# Fitting a minibinder to the helices and sheet of RepA

How can a small protein cover an oily patch while satisfying the charges around it? This site on replication protein RepA from Thermococci posed that problem. Its helices carried leucine, isoleucine and aromatic side chains among glutamates and lysines, and the neighboring strands added arginines.

RepA target: MEEVPQIRRRRPAVEKKIAEITPEDVRVSLVGKVVKVDKIDYIFWLDDGTGVIAIECEENILPKIGQTVRVIGRVIRNEKVHIYGEVVQDFSNVNLDYLEEIQELEKKILPKLENALVWWLE

Starting 70-residue minibinder: QNLKEEKYITPYISFEYDGEYQDLFIPIPEKGLSEEEQIKIIFKEIREKVKDNPKAYKAVEEAEKEVLSQ

Computed backbone of the complex, before any changes:
Amino acid sequence: MEEVPQIRRRRPAVEKKIAEITPEDVRVSLVGKVVKVDKIDYIFWLDDGTGVIAIECEENILPKIGQTVRVIGRVIRNEKVHIYGEVVQDFSNVNLDYLEEIQELEKKILPKLENALVWWLE
Amino acid sequence: QNLKEEKYITPYISFEYDGEYQDLFIPIPEKGLSEEEQIKIIFKEIREKVKDNPKAYKAVEEAEKEVLSQ
């Protein structure tokens, strides 16, 4: 993961399976199915086949049980490891067989775009 | 705008422009397009976001050329 120097950008999330998350991870991208929702505390549980993890989020992005979502968020290490979901994207209409293709497009584009726009922000 | 009845891939493109993050979720039909065509669609959406700044617009065009030459 390449560090973006001195312009206050969010670091790119690291694509992970839930079982691969370590205490050193800061920001991750997960794809899975919503298996439980707590509408009082705005928490949902994501199951990606390797594990289940709690996702804390804002009220306006709380998904529904059964929904497939991509979650981009920060790893939070209070009493247990959970995710603060910064982005919850509906993936219900995405064929998951194309997930690698989506990620390869993003990997090709984002570094070039970020580099180009740093030069022109001034 | 009624995309929930069709199958597509949805790249997530995030970048900082004019002091704010731009978050683009770009629906692309999952079939019938080459990778080159998909990249062009994505950059079309990016150019729309920066079109009011000619230098940024030009920089995005150059970035597109670099991506397509990979």

The binder began with its first strand against the target's sheet and helices, and its own two helices along the target's long helical stretch. All structures and binding outcomes here were computed, and none was measured. A script changed three binder residues at a time, always in the best design so far, the baseline.

## Variant 1

After Tyr12Phe + Glu36Asp + Gln38Lys, predicted affinity stayed about level with the baseline. On the binder's first strand, Phe12 kept tyrosine's packing against target Ile72 and its backbone hydrogen bond to target Glu106, neither of which required a hydroxyl. On the first helix, Lys38 turned a hydrogen bond with target Glu101 into a salt bridge, while position 36 stayed out of contact.

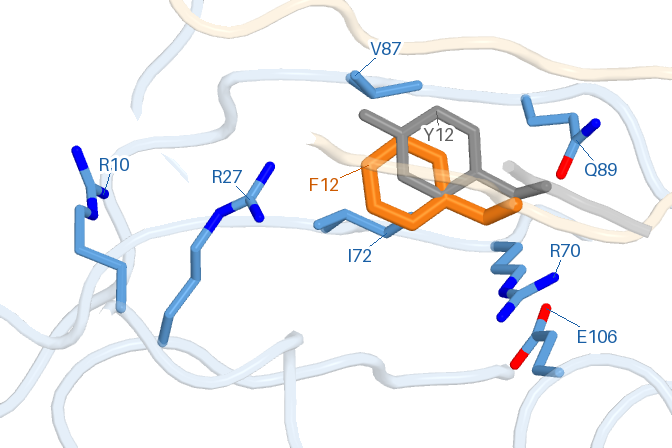
Tyr12Phe near target Ile72 and Glu106, with the old side chain gray, the new one orange and target residues blue. The close-ups each come from a single predicted structure, whose polar contacts are dashed; some don't hold up in repeat predictions, and the text doesn't count them.

## Variant 2

Computed for Thr10Asp + Tyr12Phe + Glu35Ser: weaker binding. The binder shifted, position 10 lost its backbone hydrogen bond to target Gln89, and Phe12 left target Ile72 for Leu99. Short, neutral Ser35 gave up glutamate's salt bridge to target Lys108. No single change could be blamed.

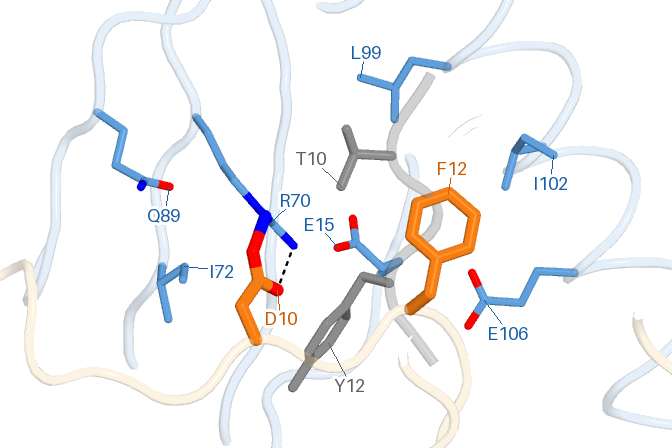
Tyr12Phe and Thr10Asp near target Arg70, Ile72, Gln89 and Leu99.

## Variant 3

The Gln38Arg + Val60Pro + Val67Trp variant was predicted to bind far worse, and no reliable complex emerged. Proline may have disrupted the binder's second helix, since it cannot donate a backbone hydrogen bond. Tryptophan may also have been too large where Val67 had nestled against target Lys108, Ile109 and Lys112.

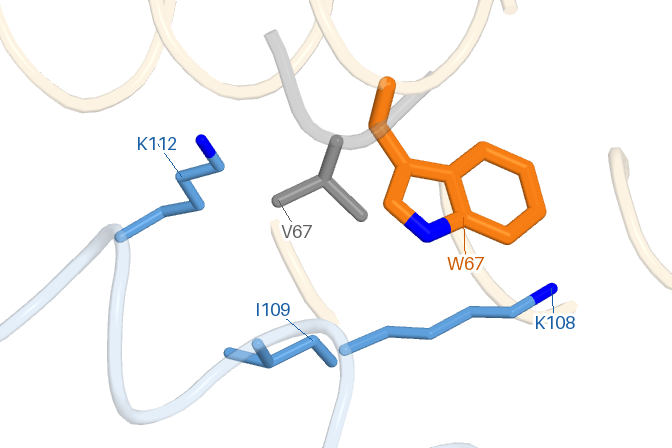
Val67Trp laid onto the baseline pose, beside target Lys108, Ile109 and Lys112.

## Variant 4

The modelled consequence of Thr10Tyr + Ala56Ile + Glu66Trp was roughly preserved binding. Tyr10 traded the backbone bond to target Gln89 for packing against target Val94. On the second helix, Ile56 and Trp66 settled against target Trp120 and Lys112, respectively, which their predecessors had only grazed. The extra nonpolar contact brought no net gain.

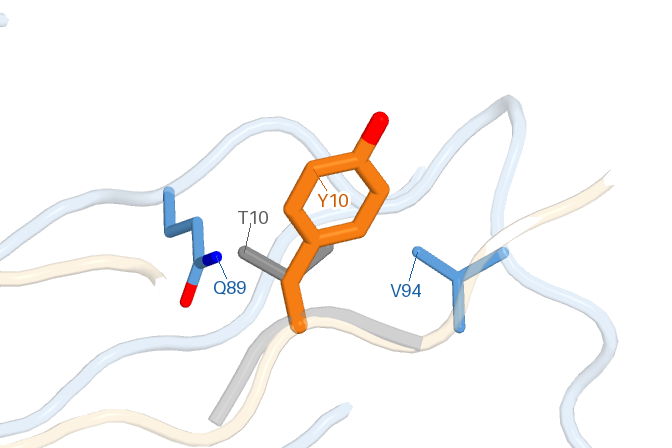
Thr10Tyr with target Gln89 and Val94.

## Variant 5

Pro11Ala + Tyr17Ala + Glu35Asp had little effect on predicted binding. Position 11 remained at the fringe of the interface and position 17 outside it. Asp35 lost the salt bridge to target Lys108 and sat against target Leu105, near the like charge of Glu101. New packing by binder Ile9 and Ile28 may have compensated.

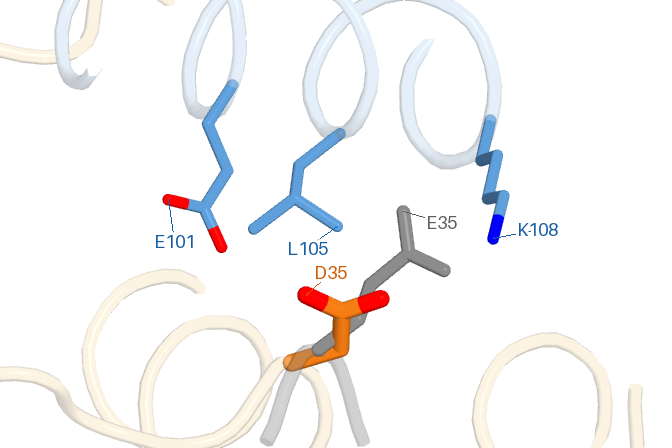
Glu35Asp among target Glu101, Leu105 and Lys108.

## Variant 6

With Glu16Asp + Phe25Leu + Phe43Gln, the binder's predicted hold loosened sharply, leaving no dependable placement. Glu16 had made only glancing contacts, but Phe25 had rested on target Val87 and Gln89, and Phe43 on target Ile109. Removing both rings plausibly cost interface packing and perhaps support for the binder's fold.

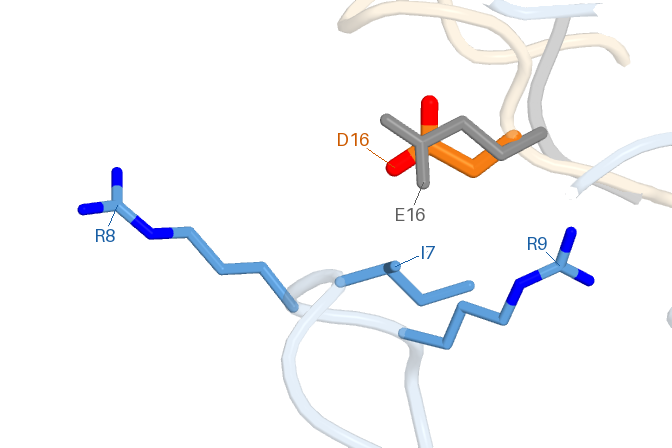
Glu16Asp laid onto the baseline pose, near target Ile7, Arg8 and Arg9.

## Variant 7

After Lys7Gly + Glu35Asp + Gln38Lys, computed affinity was essentially unchanged. Gly7, in a loop, merely brushed target Tyr98. Asp35 again left target Lys108 and approached target Glu101, while Lys38 formed a salt bridge with that glutamate. Attraction and repulsion may have offset each other, although each had already appeared separately without a net effect.

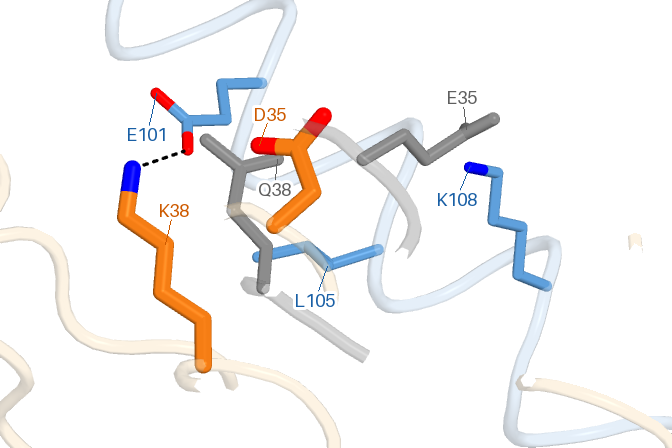
Glu35Asp and Gln38Lys near target Glu101, Leu105 and Lys108.

## Variant 8

Computed for Ile39Val + Phe43Met + Ala63Tyr: much weaker binding, with no trustworthy pose. Binder Ile39, Phe43 and Ala63 had touched target Leu105, Ile109 and Lys112, respectively. Trimming two side chains on one helix while enlarging one on the other may have spoiled their joint fit.

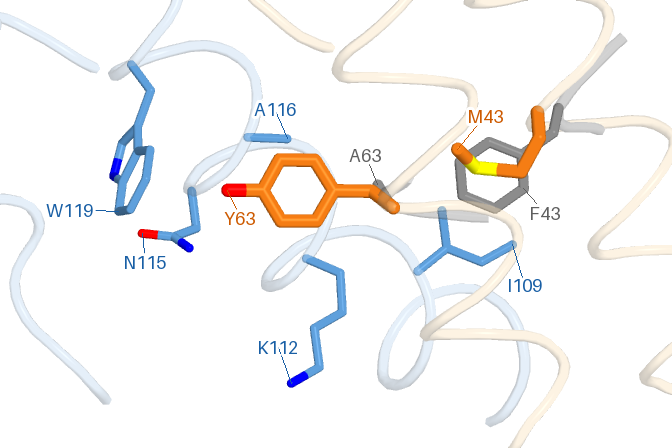
Ala63Tyr and Phe43Met laid onto the baseline pose, near target Ile109, Lys112 and Ala116.

## Variant 9

The Lys4Arg + Ile39Met + Val67Trp variant was expected to bind far worse, and its position on the target was unresolved. Lys4 had made no lasting contact. Flexible methionine replaced the branched side chain against target Leu105, and tryptophan again suggested crowding at position 67, though neither was tested alone.

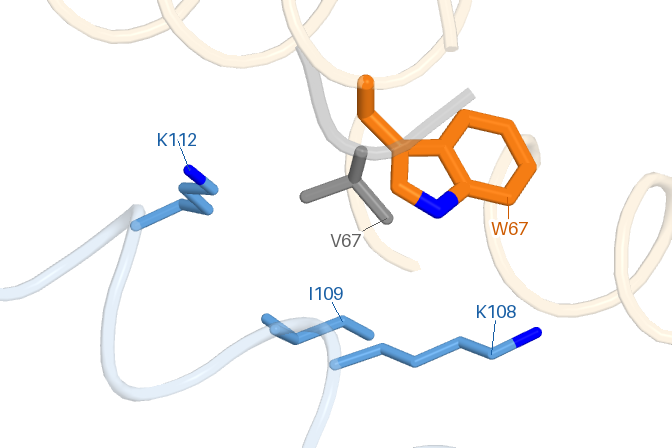
Val67Trp overlaid on the baseline pose, with target Lys108, Ile109 and Lys112.

## Variant 10

The predicted consequence of Lys4Val + Pro11Ala + Tyr12Phe was stronger binding, making this the new baseline. Phe12 kept its contacts and added target Ala13 and Ser29, while binder Ser14 gained a hydrogen bond to the target's Ala13 backbone. Val4 stayed clear of the target and Ala11 scarcely met it. The strand apparently seated better, but Ala11 and Phe12 had each appeared in neutral variants, so the credit belonged to the combination.

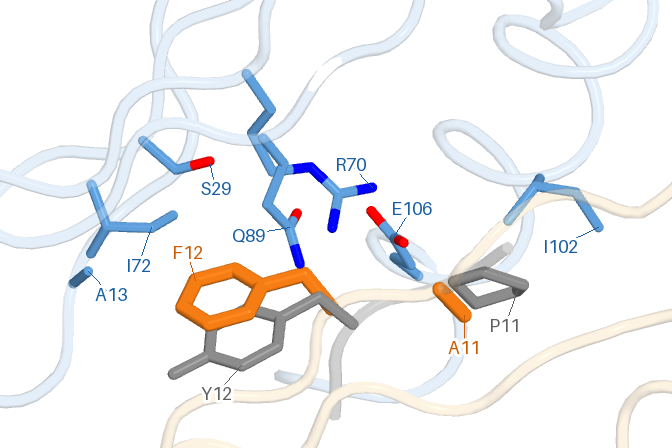
Tyr12Phe and Pro11Ala near target Ala13, Ser29, Ile72 and Glu106.

## Variant 11

Ile13Tyr + Ile46Val + Glu66Tyr weakened predicted binding. Tyr13 kept target Leu110 but exchanged Glu106 for Leu113, which binder Val46 also still touched. Neutral Tyr66 lay against target Lys112 without glutamate's salt bridge. The binder shifted, perhaps to accommodate the larger residue at 13, and its Ile9 lost target Tyr98 and Ile102.

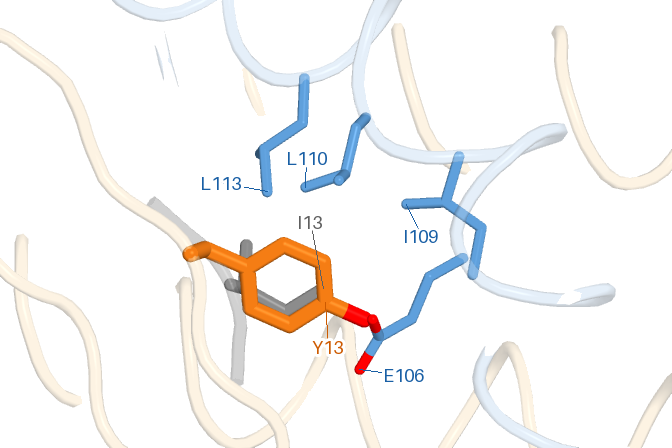
Ile13Tyr among target Glu106, Leu110 and Leu113.

## Variant 12

With Ile9Val + Glu30Leu + Val67Ala, the modelled grip loosened. Val9 lost target Val94 but kept Tyr98, Leu99 and Ile102, and Leu30 met target Tyr98 much as glutamate had. Ala67 no longer reached target Ile109, and binder Glu66 lost its salt bridge to target Lys112, suggesting a less secure second helix.

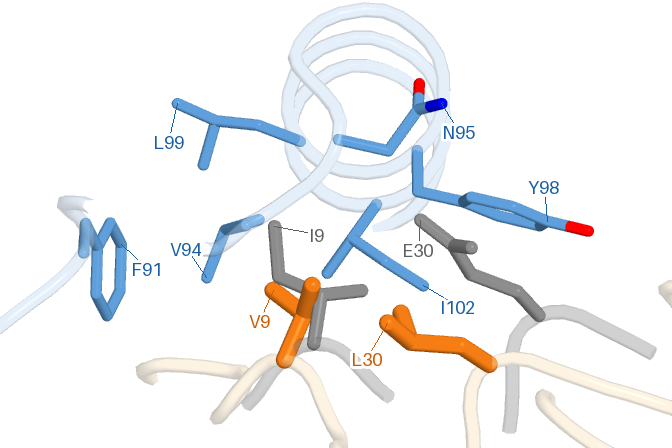
Ile9Val and Glu30Leu near target Val94, Tyr98, Leu99 and Ile102.

## Variant 13

After Ala11Gln + Ser14Val + Gln38Ser, predicted affinity fell steeply. Val14, lacking a hydroxyl, lost serine's hydrogen bond to the target's Ala13 backbone and paired with target Arg10 instead. Gln11 now bonded to that Ala13 backbone, while Ser38 lost glutamine's hydrogen bond to target Tyr98. The binder moved, and its new bonds apparently did not make up for the old arrangement.

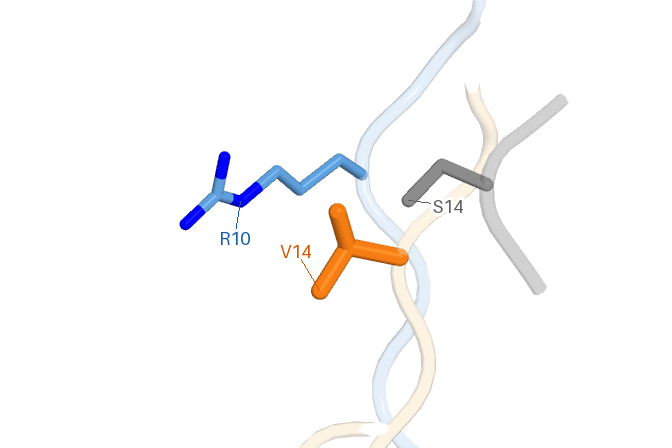
Ser14Val beside target Arg10, with the old binder laid onto the new pose.

## Variant 14

Computed for Ile9Gln + Glu30Gln + Gln38Arg: far weaker binding. Gln9 lost target Leu99 and put a polar amide among nonpolar side chains, a likely penalty. Gln30 stayed against target Tyr98, while Arg38 traded a hydrogen bond with that tyrosine for a salt bridge to target Glu101. These modest contact differences did not fully explain so large a drop.

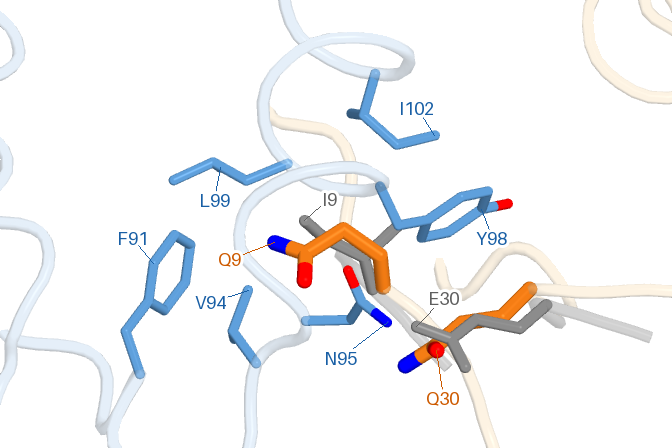
Ile9Gln and Glu30Gln near target Val94, Tyr98 and Leu99.

## Variant 15

The Leu3Lys + Ile9Ala + Thr10Asp variant was predicted to bind better and became the baseline. Position 3 remained out of contact. Ala9 still touched target Tyr98, Leu99 and Ile102, while binder Tyr8 took over target Val94 and formed a backbone hydrogen bond with target Asn95. Asp10 kept threonine's backbone bond to target Arg70, adding a salt bridge to it and packing against target Phe91. Asp10 had scarcely reached that arginine in variant 2, so any benefit probably depended on its surroundings.

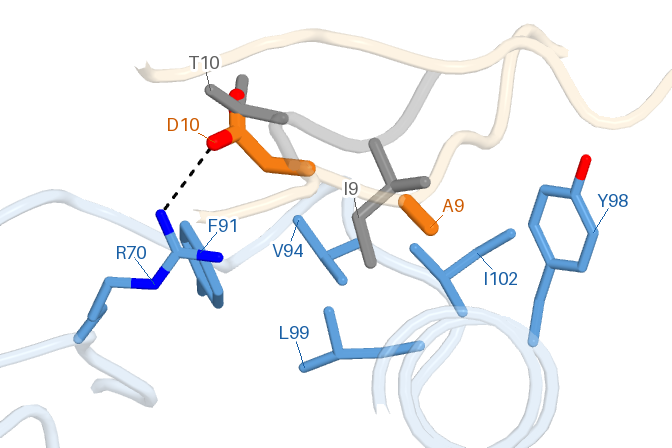
Ile9Ala and Thr10Asp near target Arg70, Phe91, Tyr98 and Leu99.

## Variant 16

The computed consequence of Phe12Leu + Asp23Asn + Ile46Leu was greatly weakened binding. Leu12 kept target Ile72 and the backbone bond to Glu106, but lost the ring's contacts with target Ala13, Glu15, Ser29 and Arg70. Neutral Asn23 lost the salt bridge to target Arg27, and binder Asp10 lost its own to target Arg70. Leu46 still met target Leu113, so the damage probably lay along the binder's strands.

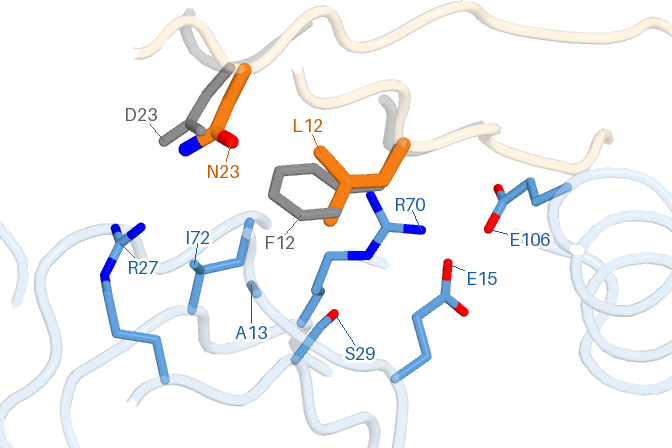
Phe12Leu and Asp23Asn near target Ala13, Arg27, Ser29, Arg70 and Ile72.

## What RepA wants from a binder

The best design was variant 15, which carried Leu3Lys + Lys4Val + Ile9Ala + Thr10Asp + Pro11Ala + Tyr12Phe. Its modelled interface was confident, and its predicted binding was far better than at the start.

Final binder: QNKVEEKYADAFISFEYDGEYQDLFIPIPEKGLSEEEQIKIIFKEIREKVKDNPKAYKAVEEAEKEVLSQ

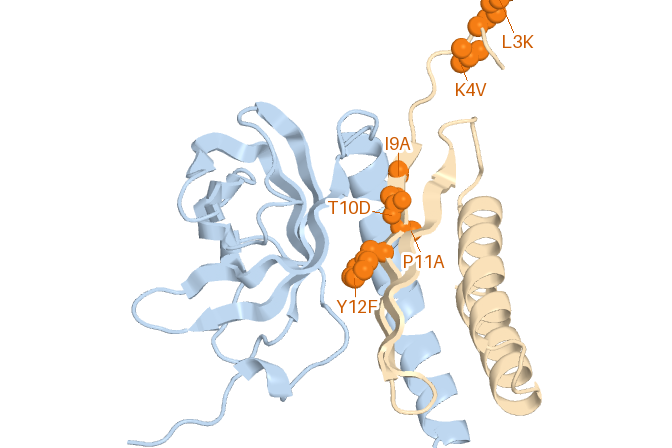
The final complex, with the target pale blue, the binder pale orange and side chains that differ from the start as orange spheres.

Because changes came in threes, the lessons for individual positions remained inferences. Along the binder's strands, the predictions favored a nonpolar residue at 9, where alanine sufficed, an aromatic ring at 12 against target Ile72, and serine at 14 to bond with the target's backbone. They also favored aspartates at 10 and 23, facing target Arg70 and Arg27.

Elsewhere, the predictions favored keeping binder Ile13, Phe25, Ile39, Phe43 and Val67 as nonpolar packing partners, particularly along target Leu105, Ile109 and Leu110. Charge at 35 and 38 seemed more forgiving, and extra salt bridges to target Glu101 brought no evident gain. The modelled results argued against a polar residue at 9, proline within the second helix, bulky rings at 13, 63 or 67, and giving up the phenylalanines at 25 and 43.